# Side-chain replacements in a minibinder against a DUF4393 protein

The target was a DUF4393 domain-containing protein from Actinomycetota.

Target sequence: MRERGQELLEKSRDVWATDDRHPAFDRILDDLAPDEARILVMLLKNGPQPSVDIRTGGPVGMVSSQLIAPGLNMVGARAGLRHLDQVPSYLNNLFRLGLVWFSREALRDHMEYQVLEAQPDVLDAMHSVKFAKVVRRSIHLTPFGEEFVKQALVDEVTAESPELPEHDAPPEGAGD

Starting binder sequence: MSDEEAAERARFRERLEESLALFLAELAEFLANGETPSDAGLPGFTAEDFESQYMMYEEALKALD

Predicted starting complex, target first:
Amino acid sequence: MRERGQELLEKSRDVWATDDRHPAFDRILDDLAPDEARILVMLLKNGPQPSVDIRTGGPVGMVSSQLIAPGLNMVGARAGLRHLDQVPSYLNNLFRLGLVWFSREALRDHMEYQVLEAQPDVLDAMHSVKFAKVVRRSIHLTPFGEEFVKQALVDEVTAESPELPEHDAPPEGAGD
Amino acid sequence: MSDEEAAERARFRERLEESLALFLAELAEFLANGETPSDAGLPGFTAEDFESQYMMYEEALKALD
């Protein structure tokens, strides 16, 4: 109840009559948990996030390797969530709602993975087997997810300059 | 419907269509590699999760018609 009221108060600041006409927004807002909304805002502000799969059975890259731990990431910590053990369920729901997707491409900034691969849960997964292999991936907002966050969740993003950041960052919407 | 509302609806449709195209490309690559849902990079990932995302886009696009 309180989370719903907080979201309604944020939306009441804007003239958002056009948002009420789209059935997908209404259904998503009904099903979206507050912590999932925090993840979405963090993804819009910070851009795609690194993730790693931990596998064993050698570096064959074939279906024969055993998956030890899928999709380890720092999304919960970076979004400031209190219940980090729920992050897999949150990301699963965000995928089912069409708001995020999981790329097979690694982020270009390899430092993101050095930080991630030093996390206790990743180290524990790597140490759980004799020959661990780390497969680097990434977590993104979908194009629809970007539009949803901009229109339904954040006033500050809508109020900021929409055009050219002064950064030399690549021209992706979530590249900052 | 105002011109502003029509433009926003068209942008929203475009973003949905882009997302659906991304989903179908990822699904096709996933299937071509002989992967199982657990290989999709999340714990507990199932075929129902792919179906749910597909249905969400299809329903949203249909509602814009």
């Amino acid at each position: 109840m309180r989370e719903r009221g907080q979201e309604l108060l944020e939306k009441s600041r804007d003239v958002w009559a056009t948002d009420d006409r789209h059935p997908a927004f209404d259904r998503i807002l009904d099903d979206l948990a507050p912590d999932e909304a925090r993840i979405l805002v963090m993804l819009l502000k910070n851009g795609p996030q690194p993730s790693v799969d931990i596998r064993t059975g050698g570096p064959v890259g074939m279906v024969s390797s055993q998956l030890i731990a899928p999709g380890l990431n720092m999304v919960g910590a970076r979004a400031g969530l209190r219940h980090l053990d729920q992050v897999p369920s949150y990301l699963n729901n965000l995928f089912r709602l069409g708001l995020v997707w999981f790329s097979r491409e690694a982020l270009r900034d390899h430092m993101e993975y050095q930080v991630l691969e030093a996390q206790p849960d990743v180290l524990d997964a790597m140490h759980s087997v004799k020959f661990a292999k780390v497969v680097r991936r990434s977590i993104h907002l979908t194009p629809f997810g970007e539009e949803f966050v901009k229109q339904a969740l954040v006033d500050e993003v809508t109020a900021e300059s929409p055009e050219l950041p002064e950064h030399d960052a690549p021209p992706e919407g979530a590249g900052d | 419907m105002s011109d502003e509302e029509a433009a926003e609806r068209a942008r929203f449709r475009e973003r949905l269509e882009e997302s659906l195209a991304l989903f179908l490309a990822e699904l096709a690559e996933f299937l071509a590699n002989g992967e199982t849902p657990s290989d999709a990079g999340l714990p507990g990932f199932t075929a129902e999760d792919f179906e749910s995302q597909y249905m969400m886009y299809e329903e949203a696009l249909k509602a814009l018609d």

All structures were generated by a model, and all effects on binding were predicted from those interfaces rather than measured.

## 1. Q53->A

Q53->A, in the binder's second helix, left predicted binding about unchanged, so the starting design remained the baseline. Glutamine had hydrogen-bonded to the backbone of target F95 and V100, whereas alanine simply rested against F95 and R96. Binder F23 also gained contact with target F95, which may have offset the lost bonds.

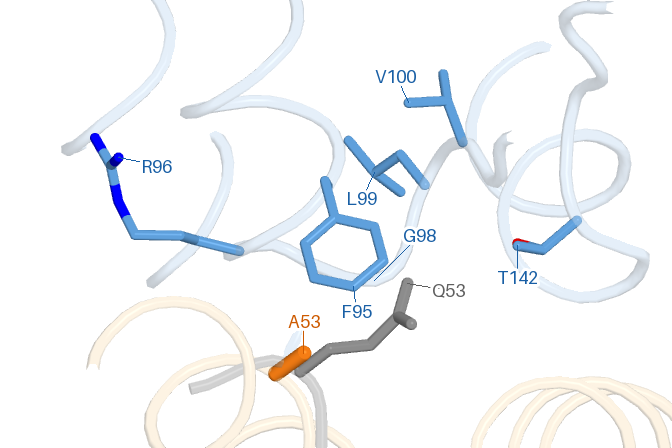
Q53->A near target F95, R96 and V100, with the old side chain in gray, the new one in orange and target residues in blue. The close-ups each come from a single predicted structure, whose polar contacts are dashed; the text follows the consensus of the predictions, so the two can differ.

## 2. R11->N

The calculation favored R11->N, in the first helix, and it entered the baseline. Arginine had lain against target E147 in a salt bridge, and asparagine hydrogen-bonded to the same residue. A short, neutral partner apparently sufficed for this carboxylate, though the contacts did not show why it was preferred.

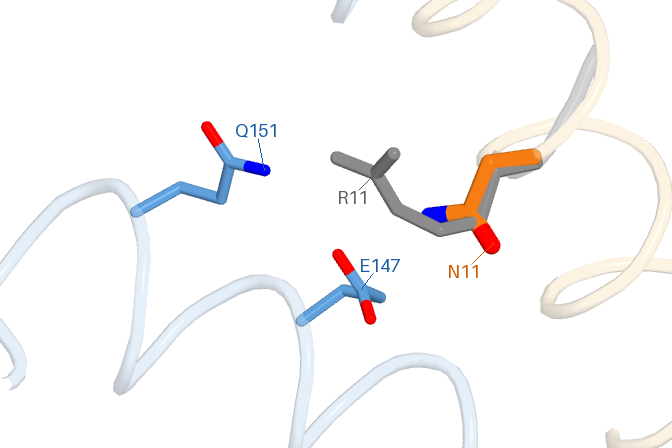
R11->N with target E147 and Q151.

## 3. G41->T

G41->T, in the loop between the binder's helices, brought a large predicted loss and was discarded. Glycine had formed a backbone-to-backbone hydrogen bond with target G71. Threonine lost it and only grazed target F102 and R137. Its branched side chain may have prevented the close approach or backbone shape that glycine allowed.

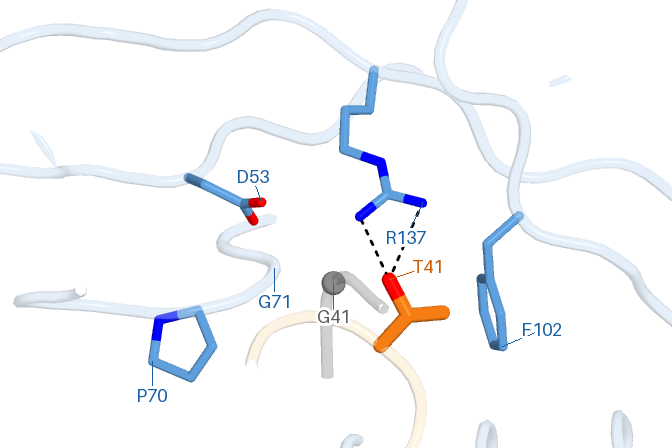
G41->T among target P70, G71, F102 and R137.

## 4. D39->S

With D39->S, also in the loop, the design was far less likely to bind, by the model, and the baseline stood. Aspartate had formed a salt bridge with target R55, while its backbone hydrogen-bonded to target R137. Serine kept no stable contact, suggesting that this version of the loop had lost an anchor.

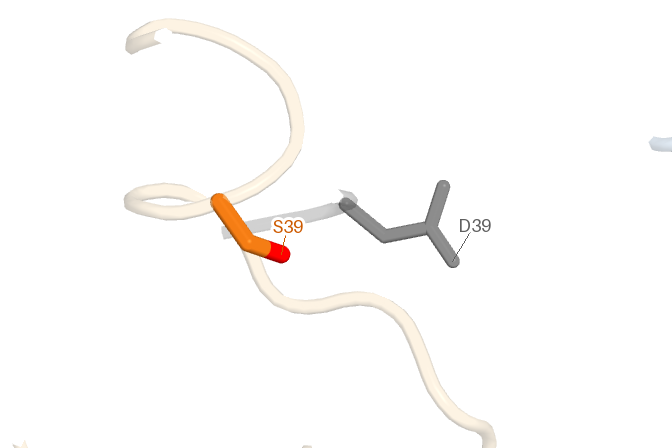
D39->S with the old binder overlaid on the new pose, and no target residue near enough to draw.

## 5. S19->I

S19->I, in the first helix, was strongly disfavored by the calculation and was dropped. Serine had hydrogen-bonded to the backbone of target F144. With isoleucine the model could not place the binder reliably, so the new contacts were unknown. Plausibly, the site needed a small polar group and could not accommodate a branched hydrocarbon.

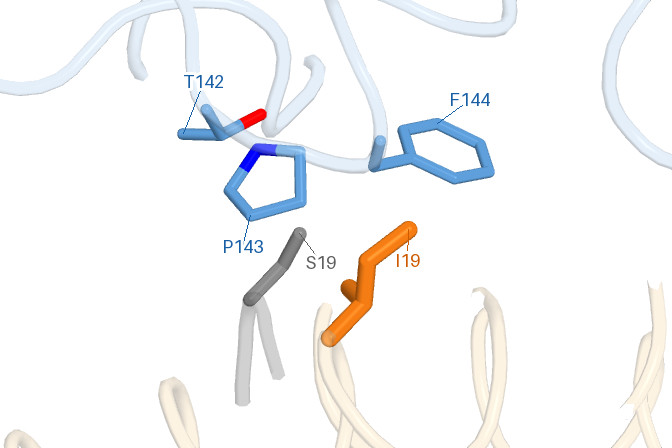
S19->I beside target T142, P143 and F144.

## 6. F12->M + Q53->E

F12->M + Q53->E, one replacement in each helix, gave a predicted loss, and neither was kept. Phenylalanine had nestled among target H22, P23, F25 and F144; methionine retained most of these neighbors but exchanged P23 for E147. Glutamate gave up glutamine's bonds to the target backbone at F95 and V100. Alanine had lost those bonds harmlessly, so the missing ring or the added charge might have been responsible, but the two could not be separated.

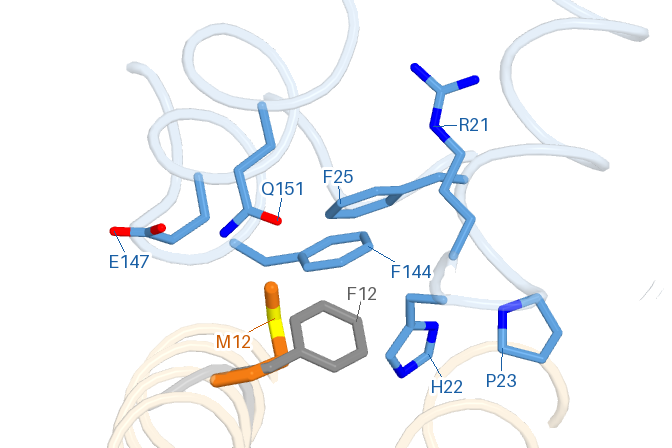
F12->M among target H22, P23, F25, F144 and E147.

## 7. E26->Q

The model judged the binder less likely to bind with E26->Q, in the first helix, so glutamate stayed. It had lain against target W101, whereas glutamine hydrogen-bonded to the backbone of target F102. The new bond evidently did not compensate for the change, perhaps because a negative charge suited the nearby target R104.

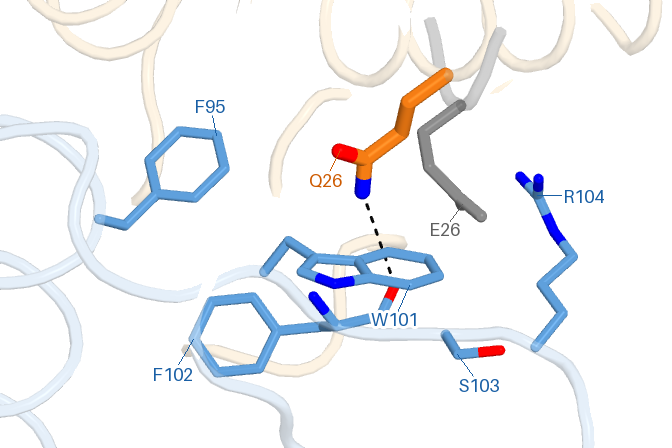
E26->Q near target W101, F102 and R104.

## 8. S38->M

A large predicted loss followed S38->M, in the loop, and the baseline was retained. Serine had only brushed target L67 and P70, and methionine brushed L67 alone. Far away, binder E5 and E8 lost contact with target R21. The slight local contacts did not explain so large an effect.

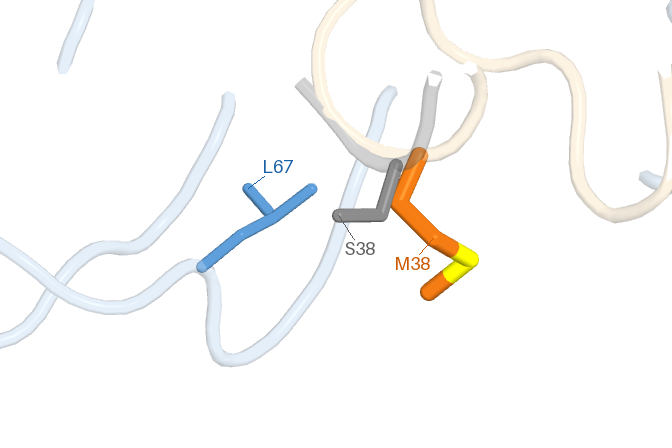
S38->M beside target L67.

## 9. R9->W

R9->W, early in the first helix, was disfavored by the calculation and set aside. Arginine had hydrogen-bonded to the backbone of target D20 and lain along R21. Tryptophan met target H22 instead, and binder E5 and E8 let go of R21. This charged target loop seemed better served by a flexible polar side chain than a bulky ring.

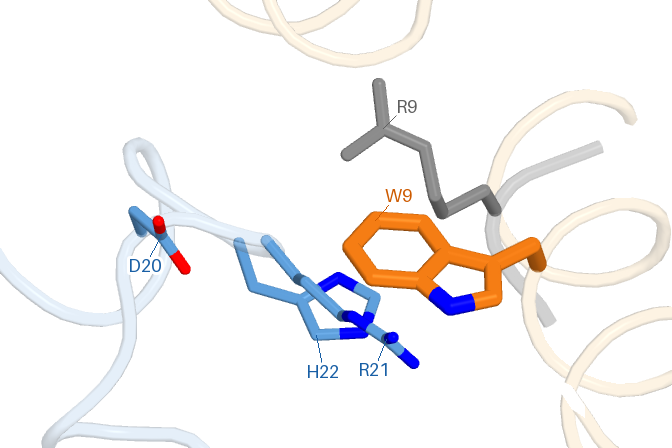
R9->W with target D20, R21 and H22.

## 10. L42->P

L42->P, in the loop, produced a predicted gain and joined R11->N in the baseline. Leucine had touched target L91 and F102. Proline kept both and also reached P88 and N92, while binder D39 settled against target L67. The compact ring probably fitted this largely nonpolar patch well and may have stiffened the loop in a useful shape.

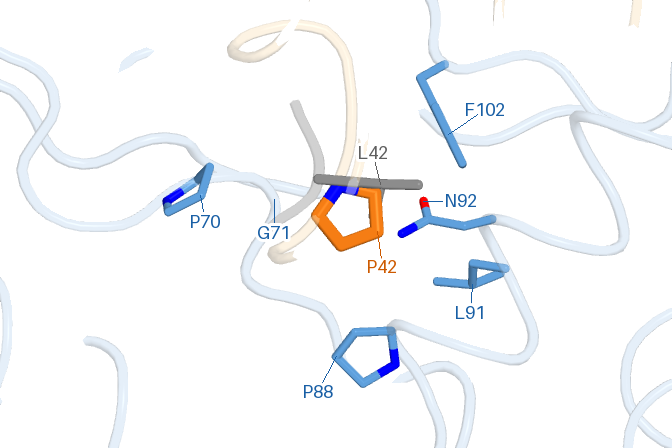
L42->P among target P88, L91, N92 and F102.

## 11. E8->D + A63->L

The calculation was essentially indifferent to E8->D + A63->L, and neither was adopted. In the first helix, the shorter aspartate exchanged glutamate's salt bridge with target R21 for a hydrogen bond to H22, and approached the like-charged target E147. At the end of the second helix, leucine touched target P23 as alanine had. Both replacements may have been tolerated, or their effects may have cancelled.

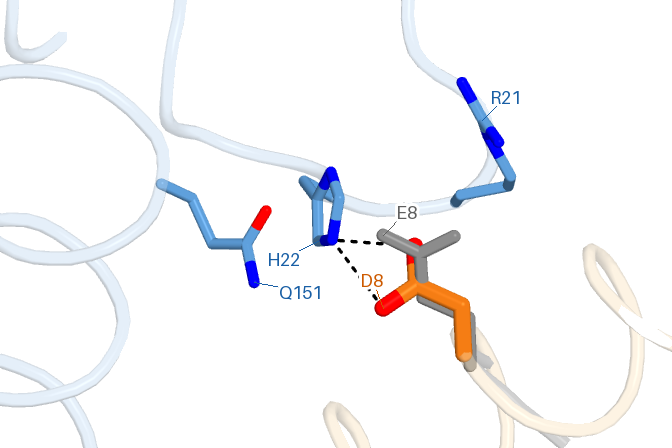
E8->D near target R21, H22 and Q151.

## 12. E26->Q

E26->Q, now on the proline-containing baseline, again gave a predicted loss and was rejected. This time glutamine preserved the contact with target W101 while bonding to the backbone of target F102, although binder D39 left target L67. Losing W101 therefore could not explain both rounds, and removal of the negative charge was the likelier common cause.

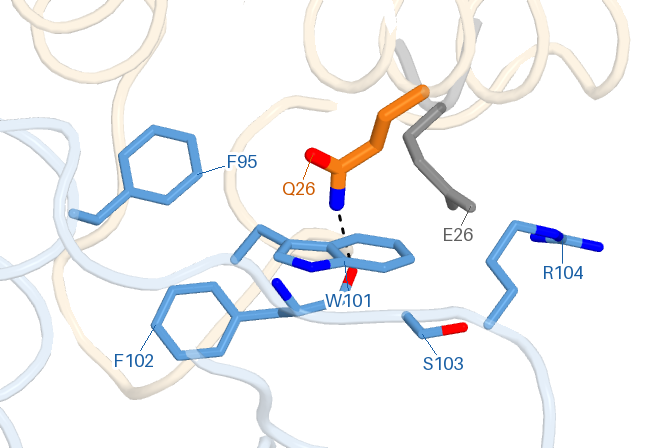
E26->Q with target F95, W101, F102 and R104.

## 13. F23->R

F23->R, in the first helix, made binding much less likely, by the model, and was not carried forward. Phenylalanine had rested against target W101, whereas arginine lay against target F95. Binder R15 also lost its bond to the backbone of target P143. A charged group probably suited this aromatic surface poorly and may have disturbed the binder's own packing.

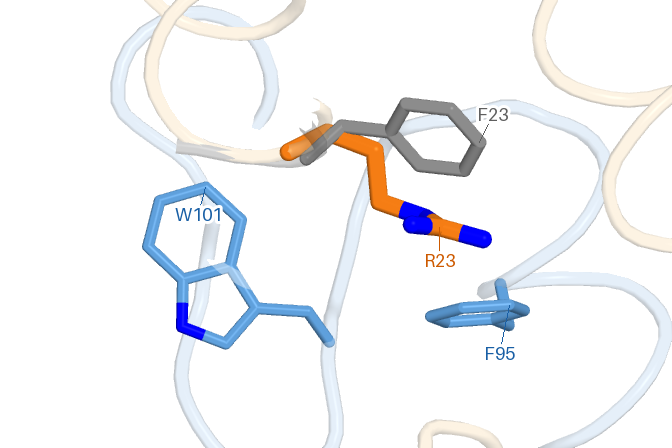
F23->R beside target F95 and W101.

## 14. A40->M

The calculation strongly disfavored A40->M, in the loop, leaving the baseline unchanged. Both residues hydrogen-bonded through their backbone to target R137, so the longer side chain added no contact, and binder D39 lost touch with target L67. Crowding of the loop was possible, but the contacts alone did not account for the size of the loss.

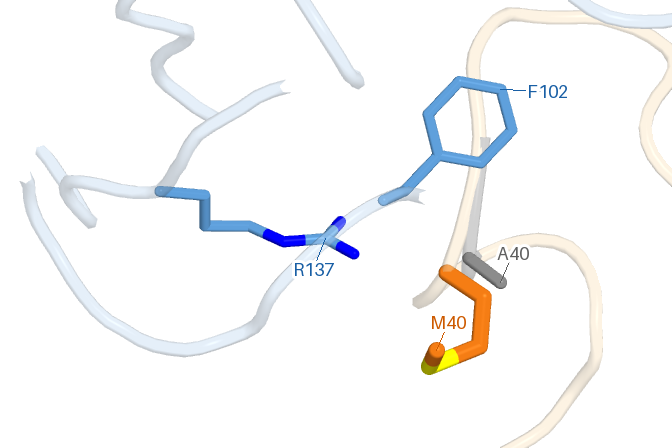
A40->M near target F102 and R137.

## 15. D39->S + D49->N

With D39->S + D49->N, the design was more likely to bind, by the model, and became the baseline. Serine gave up aspartate's contacts with target R55 and L67 but, unlike in round 4, kept the backbone bond to R137. In the second helix, asparagine replaced a salt bridge to target R96 with hydrogen bonds to N92 and R96, still lying against F95 and R96. Binder S52 regained a bond to the R96 backbone.

Neither replacement could be credited alone. The earlier loss with D39->S suggested that serine depended on its context, perhaps on P42 or N49 holding the loop in place.

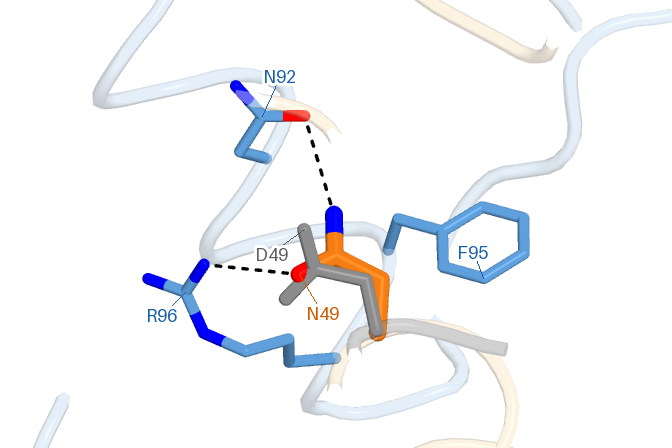
D49->N with target N92, F95 and R96.

## 16. N49->W + M56->W

N49->W + M56->W, both in the second helix, caused a large predicted loss and was discarded. W49 still touched target F95 and R96 but lacked asparagine's hydrogen bonds, while W56 met the same target residues as methionine: I28, L97 and F144. The binder shifted, and its R15 lost salt bridges to target E146 and E147. Added bulk probably displaced it, though either tryptophan could have been responsible.

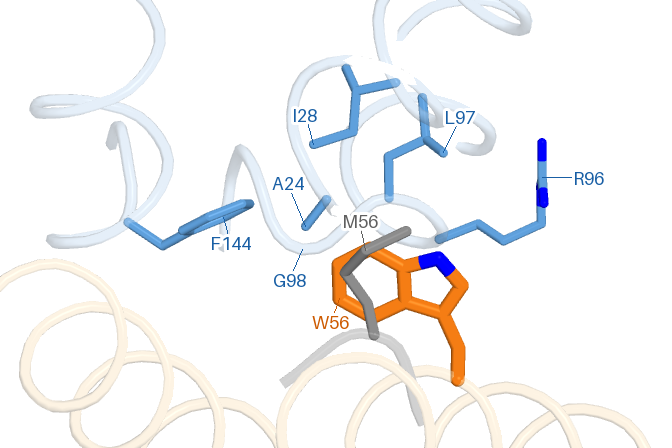
M56->W among target I28, L97 and F144.

## The resulting design and the target's preferences

The best design came from round 15 and carried R11->N + D39->S + L42->P + D49->N. It had a confidently modelled interface and was predicted to be far more likely to bind than the starting design.

Final binder sequence: MSDEEAAERANFRERLEESLALFLAELAEFLANGETPSSAGPPGFTAENFESQYMMYEEALKALD

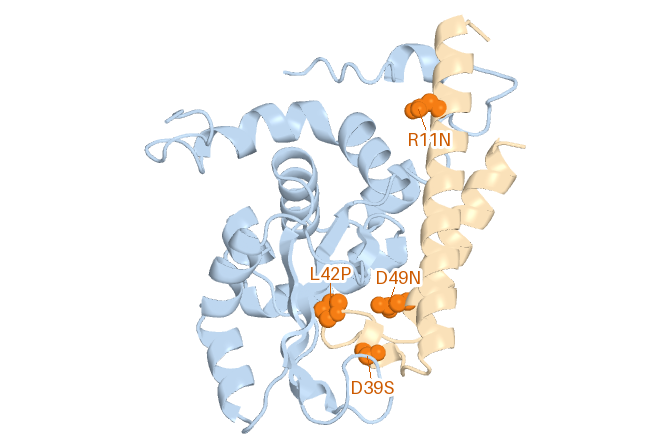
The whole final complex, with the target in pale blue, the binder in pale orange and side chains that differ from the start as orange spheres.

In the first helix, the predictions favored a small polar S19 at the backbone of target F144, an aromatic F23, an acidic E26 beside target W101, arginine at position 9 and asparagine at position 11 facing target E147. Binder F12, L16, M56 and Y57 covered target F144, and binder F45 and F50 covered target F95, although none was tested alone.

In the loop, the predictions favored small residues at positions 38, 40 and 41, proline at 42 against target P88, L91 and F102, and a preserved backbone bond to target R137. Serine at 39 was favored only alongside P42 and N49, the latter bonding to target N92 and R96. Position 53 tolerated alanine. Overall, the predictions argued against enlarging the small loop residues or S19, charging position 23, neutralizing E26, and placing tryptophan at position 9 or at 49 and 56 together.